# Side-chain swaps in a nanobody against bacterial guanine deaminase

Our target is a bacterial guanine deaminase: MCKNHAIIDQRMSEVVEFSKEHVNAGGIPFTAFVVNDKGEILGRGVNRVLENNDPTAHAEVEAIRDACKNTNKPHLRGMTLIASGEPCAMCYLNALYSGIGKVLFAADANEAAVHGFDYRSTYSMLADFPTRWPILINKHETKGALEPFKILLEKRTLG

Our starting nanobody, numbered sequentially along its chain: QVQLVESGGGLVRPGGSLRLSCAASGSSLKYYTIGWYRQAPGKQRELVARISSLGDTVYADSVKGRFTISRDNAKNAVYLQMNSLKPEDTAVYYCNAIDSFNPAIQYWGQGTQVTVSS

The predicted pose of the binder on its target:
């Protein structure tokens, strides 16, 4: 990696420094950036689960949301997610859904686990079909369940 | 909401043994990292031992070789076997659980007293 290697090294150092600052302010050691192909930071995030009462507000999710807001687009196609700690399965999925093309992290999930943050079980769990998750999942037969789909199709064809 | 209850503390002579238990209700501990911490009067709380959801363990240097942490997911409990106890092990011992899905979320037990004295 030639040109992009130097800027990526800088962003990796900055996300780790950001993580140290977040811990000093009372947080946990998880921070993230979304960067474009020039290495420009388009979004930043720290873990806000407790502050926002939002179980999805991990650093990576927050950085992706921030980047989408700042670019006014519902996707981040081809961009890079830079994280102080390796994303859990939810955050990897969020990166995939957003179109992120590359994920880089400073501390891997094994290193995080040694330091008290063991989310490695999320990887195998999310690799299974949802019906095997510890969530009761059922189709509930409902009259007219397909009507909203038919209404949308009709609007698109009458147009 | 997870509730953690420690038990098994007590008075023991130097060189003796105790087994602490941390029992959980309200949720399964299967997806939690469980730690034992201790706090002596006038001192900061310190890590003693930790066991991850996958079974990896970490020990404070002061207890290596003497203490063993283990988990029994079927009983929804975590244990700390304390051997070769010394007066400096005297403290209140607390169980702590960190959620694997959301590591910002953690729970603490009320603590159990361990006293090592002649």
């Amino acid at each position: 990696m030639c040109k992009n290697h130097a800027i990526i090294d800088q962003r990796m150092s900055e996300v780790v420094e950001f993580s140290k600052e977040h811990v000093n302010a009372g947080g946990i050691p998880f921070t993230a950036f979304v960067v474009n192909d020039k290495g420009e930071i388009l979004g930043r995030g720290v873990n806000r689960v407790l502050e926002n009462n939002d179980p999805t507000a991990h650093a990576e999710v927050e950085a992706i949301r921030d980047a989408c807001k700042n670019t006014n687009k519902p996707h981040l196609r081809g961009m890079t997610l830079i994280a102080s700690g390796e994303p859990c399965a939810m955050c990897y999925l969020n990166a995939l859904y957003s179109g992120i093309g590359k994920v880089l992290f400073a501390a891997d999930a094994n290193e995080a686990a040694v330091h008290g943050f063991d989310y490695r079980s999320t990887y195998s769990m999310l690799a299974d079909f949802p019906t095997r998750w510890p969530i009761l999942i059922n189709k509930h037969e409902t009259k007219g369940a397909l009507e909203p789909f038919k209404i949308l199709l009709e609007k698109r064809t009458l147009g | 909401q997870v509730q953690l209850v420690e038990s098994g503390g007590g008075l023991v002579r130097p060189g003796g043994s105790l087994r602490l238990s941390c029992a959980a209700s309200g949720s399964s501990l299967k997806y939690y990292t469980i730690g034992w911490y201790r706090q002596a009067p006038g001192k900061q709380r310190e890590l003693v031992a930790r066991i991850s959801s996958l079974g990896d363990t970490v020990y404070a240097d002061s207890v290596k070789g003497r203490f063993t942490i283990s988990r029994d997911n079927a009983k929804n409990a975590v244990y700390l076997q304390m051997n070769s106890l010394k007066p400096e092990d005297t403290a209140v011992y607390y169980c702590n659980a960190i959620d694997s899905f959301n590591p910002a979320i953690q729970y603490w037990g009320q603590g159990t007293q361990v006293t090592v004295s002649s």

Every structure and outcome here is computed rather than measured, with a model judging how each swap affects binding.

## S52R + S100T

We begin with S52R in CDR2 and S100T in CDR3, and predicted affinity is far lower. In the starting design, our baseline, both serines hydrogen-bond to target D118, S100 through that residue's backbone. The model cannot place this candidate reliably. Arginine may crowd the site, but we cannot separate the two swaps.

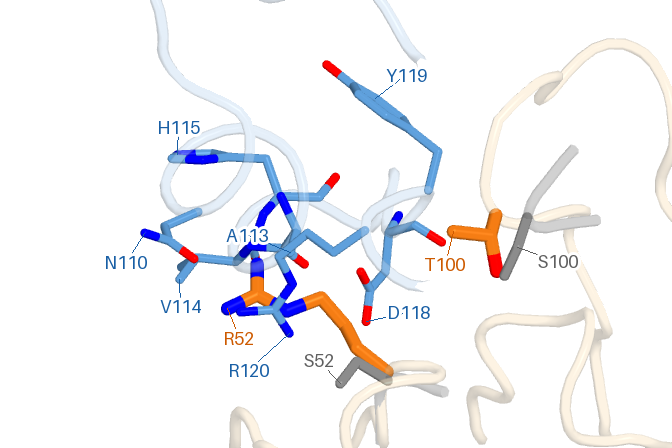
S52R + S100T overlaid on the earlier pose near target D118 and R120, with old side chains gray, new ones orange and target residues blue. Each close-up shows one of several predicted models, with close polar atoms joined by dashes; only those that persist from model to model count as bonds in the text.

## S100I

With S100I, predicted affinity is about the same. Isoleucine gives up the hydrogen bond to target D118 and rests against that residue instead, while binder Y31 and A104 pick up target P134 and I28. The bond seems replaceable by packing. We keep the baseline.

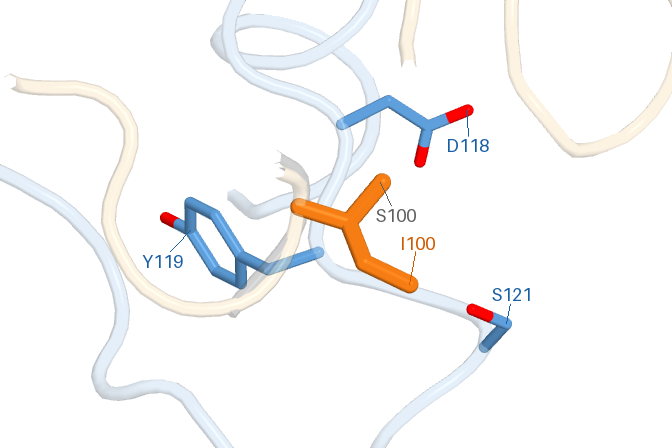
S100I beside target D118, Y119 and S121.

## I105R

I105R, in CDR3, is computed to be strongly unfavorable. The isoleucine lies against target V49, a natural pairing of hydrocarbon side chains. With arginine, no dependable pose emerges, perhaps because a long, charged group suits that greasy surface poorly.

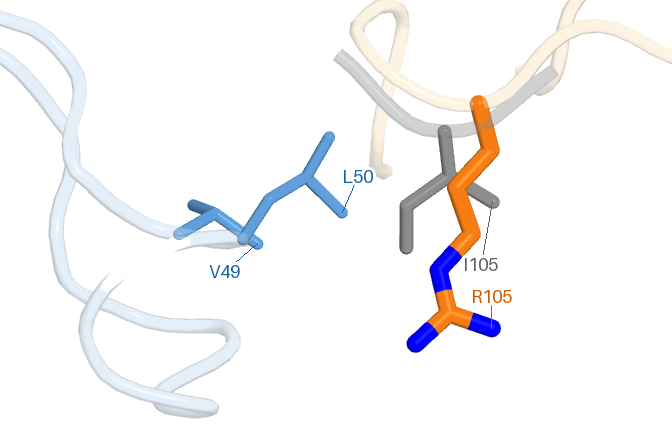
I105R near target V49 and L50.

## Y31F

Over in CDR1, Y31F comes out level in the prediction. Either ring leans on target M125, which suggests that the hydroxyl adds little. The baseline keeps its tyrosine.

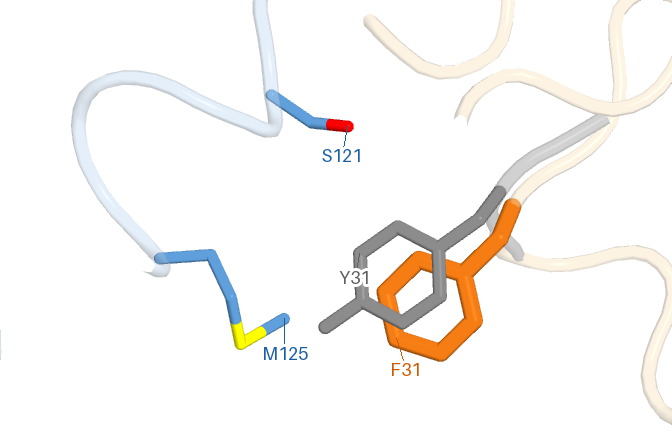
Y31F next to target S121 and M125.

## R50G

By the model, R50G makes the nanobody less likely to bind. This CDR2 arginine hydrogen-bonds to the backbone of target V114 and lies along H115 and G116, whereas glycine holds no lasting contact. Binder Y31 and S52 also lose their partners, and new packing elsewhere apparently fails to compensate.

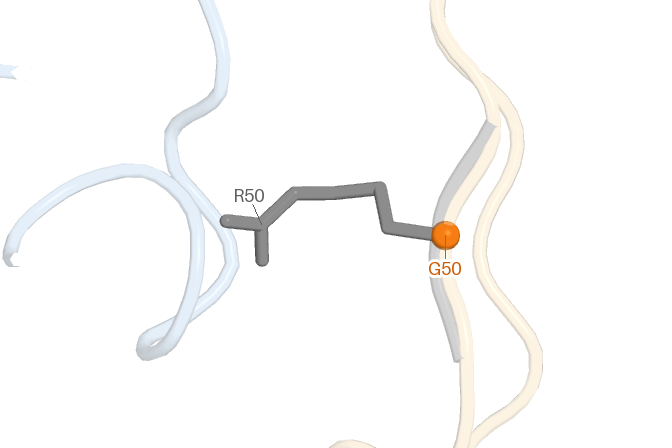
R50G, with the old binder overlaid on the new pose and no target residue near enough to draw.

## S100A + A104F

The CDR3 pair S100A + A104F comes out far behind in the prediction, with no trustworthy pose. Alanine cannot make serine's hydrogen bond to target D118, and phenylalanine adds a ring where a methyl group meets target L50. Since S100I loses the same bond harmlessly, we might suspect crowding at 104, though neither swap is tested alone.

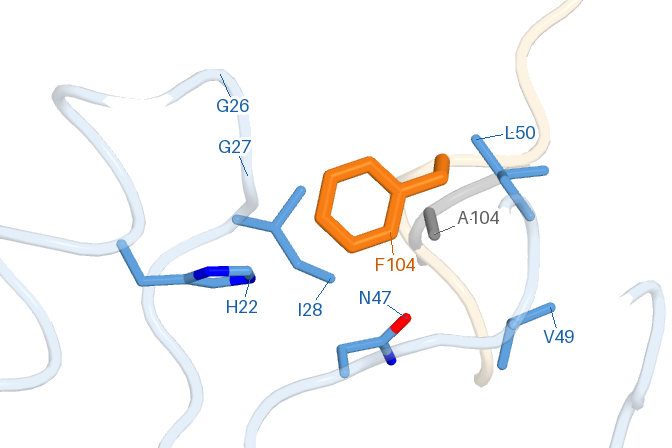
A104F overlaid on the earlier pose, near target I28, N47, V49 and L50.

## S100Y + P103V

For S100Y + P103V, predicted affinity is higher. Tyrosine trades the hydrogen bond to target D118 for packing against M125. Where proline touches target F117, valine nestles among F30, F117 and Y119. Broader hydrophobic contact plausibly outweighs the lost bonding, which includes binder S52's hold on target D118. The credit belongs to the pair, and this candidate becomes the baseline.

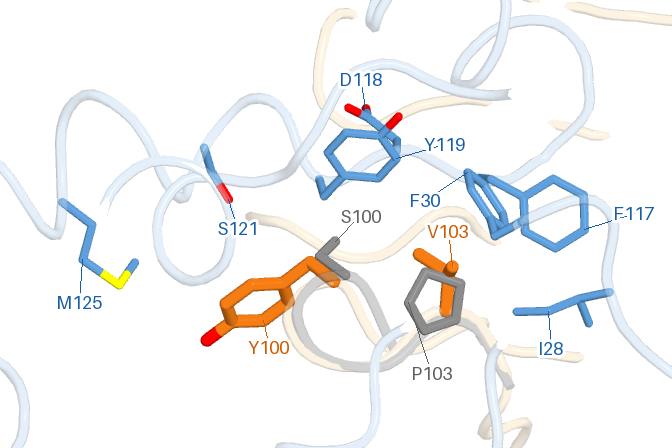
S100Y + P103V among target F30, F117, Y119 and M125.

## I98M + A104G

Staying in CDR3, I98M + A104G is computed to be unfavorable. Methionine meets target G116 just as isoleucine does, but glycine gives up alanine's contacts with target I28 and L50 and only grazes F117. Binder S53 also stops bonding to target D118, although binder T33 starts. The missing methyl group may matter, but we cannot isolate it.

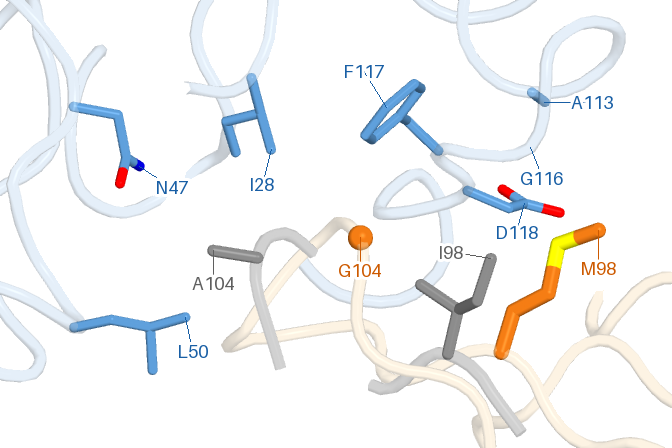
I98M + A104G near target I28, L50, G116 and F117.

## R50L + S52G

R50L + S52G falls behind the baseline in the prediction. Leucine cannot reproduce arginine's hydrogen bond to the target V114 backbone and merely brushes that region. Binder position 52 makes little contact before or after. Binder D56 also ends up near target D118, putting negative charges together. Either the lost bond or that repulsion could contribute.

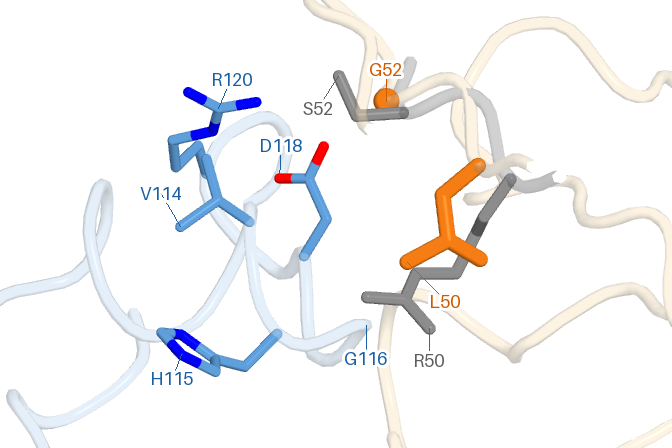
R50L + S52G facing target V114, H115, G116, D118 and R120.

## R50Q

With R50Q alone, predicted affinity is lower. Glutamine bonds to the backbone of target A113 instead of V114 and loses the packing on G116. Binder N102 and A104 also lose packing against target P55 and L50. Apparently, not just any backbone bond can replace arginine's reach and fit.

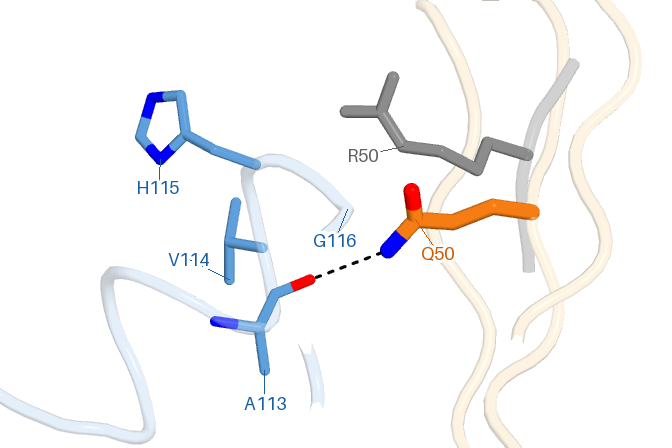
R50Q beside target A113, V114, H115 and G116.

## R50Y + A104K

R50Y + A104K is much less likely to bind, by the model, which finds no convincing pose. Tyrosine displaces the arginine that bonds to target V114, and lysine brings length and charge to the hydrophobic target residues I28 and L50. Either could be responsible.

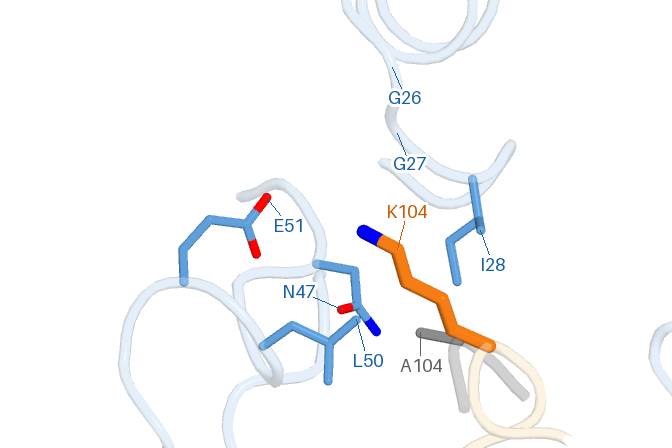
A104K near target I28, N47, L50 and E51.

## N102H

At N102H, in CDR3, predicted affinity drops sharply. Asparagine hydrogen-bonds to target H58 and the backbone of P55, and rests against V49 and P55. Histidine keeps all of this except the V49 contact, so the contacts hardly explain so large a fall. Perhaps the ring fits this site less comfortably than an amide.

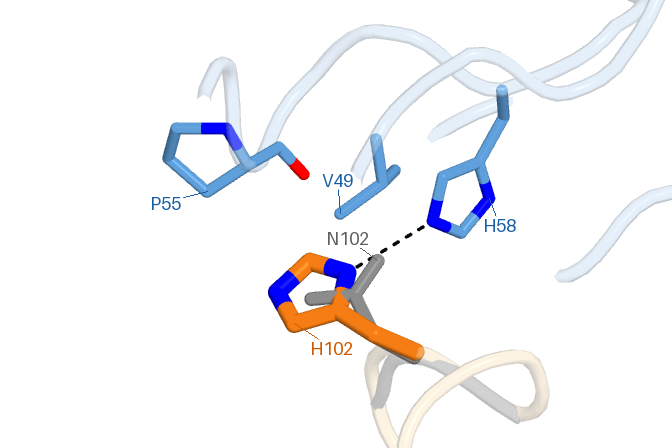
N102H among target V49, P55 and H58.

## R50T + Y100K

The combination R50T + Y100K is computed to be unfavorable. Threonine loses arginine's hold on target V114 and G116, while lysine still reaches target M125. The nanobody shifts, and binder Y31 leaves target S121 and M125. The outcome resembles the other replacements of R50, so we learn little about lysine itself.

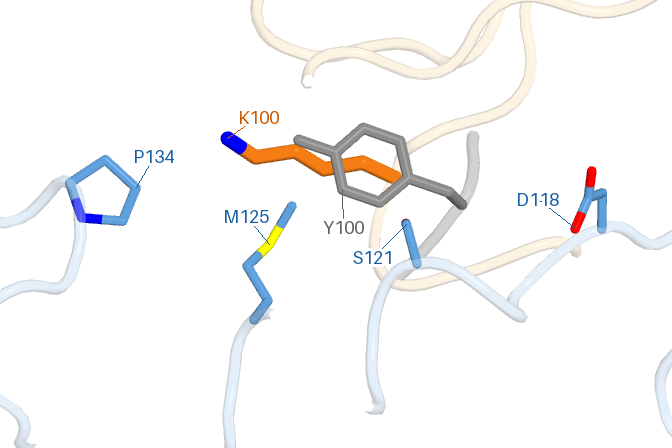
Y100K near target D118, S121, M125 and P134.

## R50Q + S53I

In CDR2, R50Q + S53I comes out behind in the prediction. Glutamine bonds to the backbone of target A113 and G116 instead of V114. Serine engages target D118 through both its backbone and its hydroxyl, while isoleucine makes no stable contact. Binder Y31 and L54 lose packing too. Because R50Q is already unfavorable alone, the cost of S53I remains uncertain.

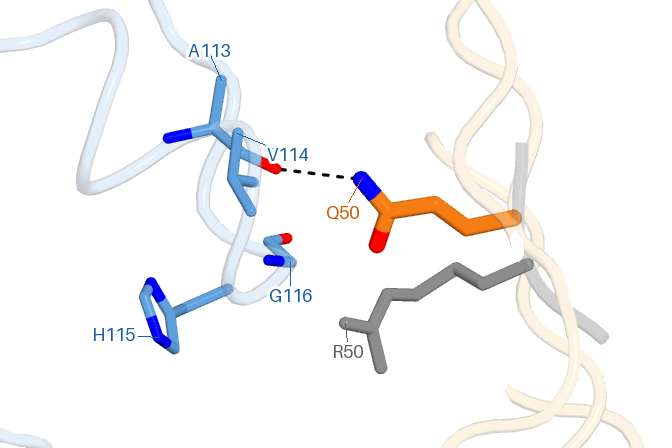
R50Q alongside target A113, V114, H115 and G116.

## S52T + D56E

The CDR2 pair S52T + D56E is computed to be favorable. Threonine, like serine, only skims the target. Glutamate preserves the salt bridge to target R120 and, being one carbon longer, also packs against V114. That extra reach is a plausible explanation, though the swaps are only tested together. Both enter the baseline.

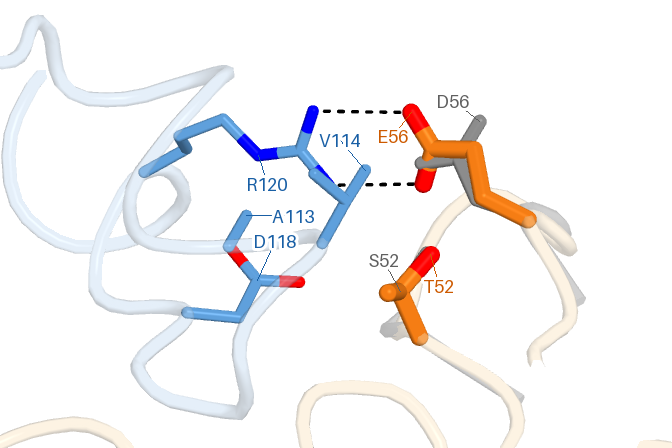
S52T + D56E near target A113, V114, D118 and R120.

## T33N + A104L

For T33N + A104L, predicted affinity is far lower, and the model settles on no reliable pose. Binder T33, in CDR1, scarcely reaches target D118, while A104 sits against target I28 and L50. Leucine is hydrophobic like those neighbors, so size may be the difficulty, although we cannot rule out asparagine.

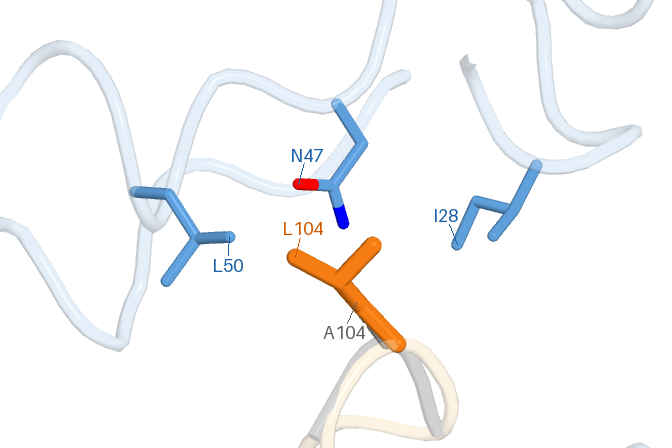
A104L beside target I28, N47 and L50.

## I98R

I98R comes out ahead in the prediction. Isoleucine simply rests on target G116, whereas arginine hydrogen-bonds to its backbone and lies against F117. Binder F101 also gains contact with target L126. A long hydrogen-bond donor seems to use this target loop better than isoleucine can, and we carry it into the baseline.

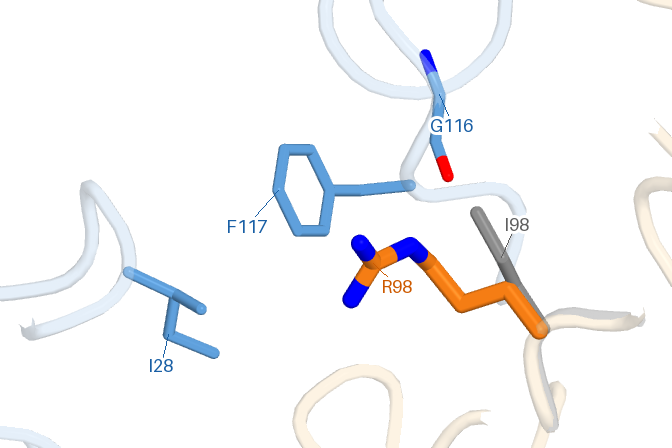
I98R near target I28, G116 and F117.

## N102R

N102R leaves the nanobody far less likely to bind, by the model. Asparagine fits against target V49, P55 and H58, but with arginine there is no credible pose to inspect. Taken with N102H, this suggests a site with little tolerance for larger side chains.

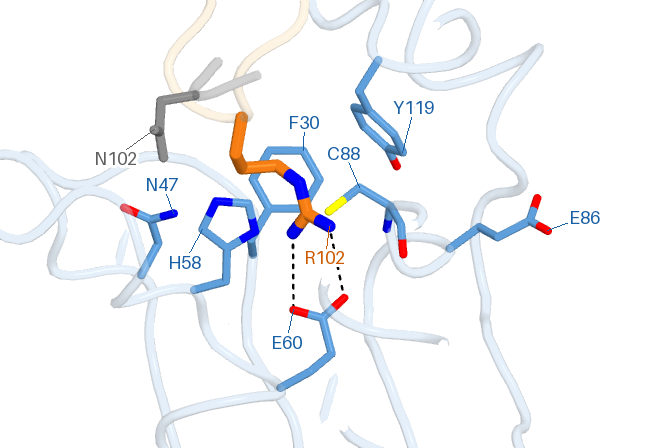
N102R amid target F30, H58, E60, E86 and Y119.

## What this target wants

The best design carries S52T + D56E + I98R + S100Y + P103V. Its predicted affinity is far higher than at the start, and its interface is modelled with confidence.

Here is its sequence: QVQLVESGGGLVRPGGSLRLSCAASGSSLKYYTIGWYRQAPGKQRELVARITSLGETVYADSVKGRFTISRDNAKNAVYLQMNSLKPEDTAVYYCNARDYFNVAIQYWGQGTQVTVSS

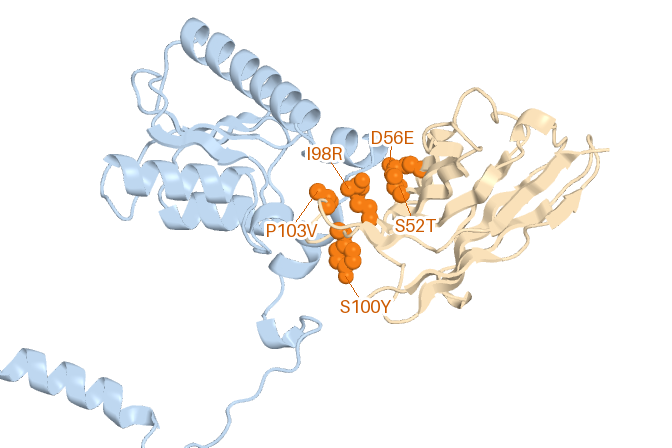
The final complex, with the target pale blue, the binder pale orange and side chains that differ from the start as orange spheres.

The predictions favor long hydrogen-bond donors facing the target backbone: binder R50 at V114 and binder R98 at G116. Nearby, they favor keeping binder S53 bonded to target D118, and an acid at 56 paired with target R120, with glutamate preferred in the company of T52.

They also favor hydrophobic cover. Binder Y31, Y100 and F101 gather around target M125, and phenylalanine serves about as well at 31. Binder V103, introduced together with Y100, meets target F30, F117 and Y119, while binder I105 covers target V49.

Other places appear to need compact side chains. The model prefers binder N102, whose amide bonds to target P55 and H58, and binder A104 against target L50, although the evidence at 104 comes entirely from paired swaps. The changes to avoid, as far as these predictions go, are replacing R50, enlarging 102 or 104, shrinking 104 to glycine, and putting arginine at 105.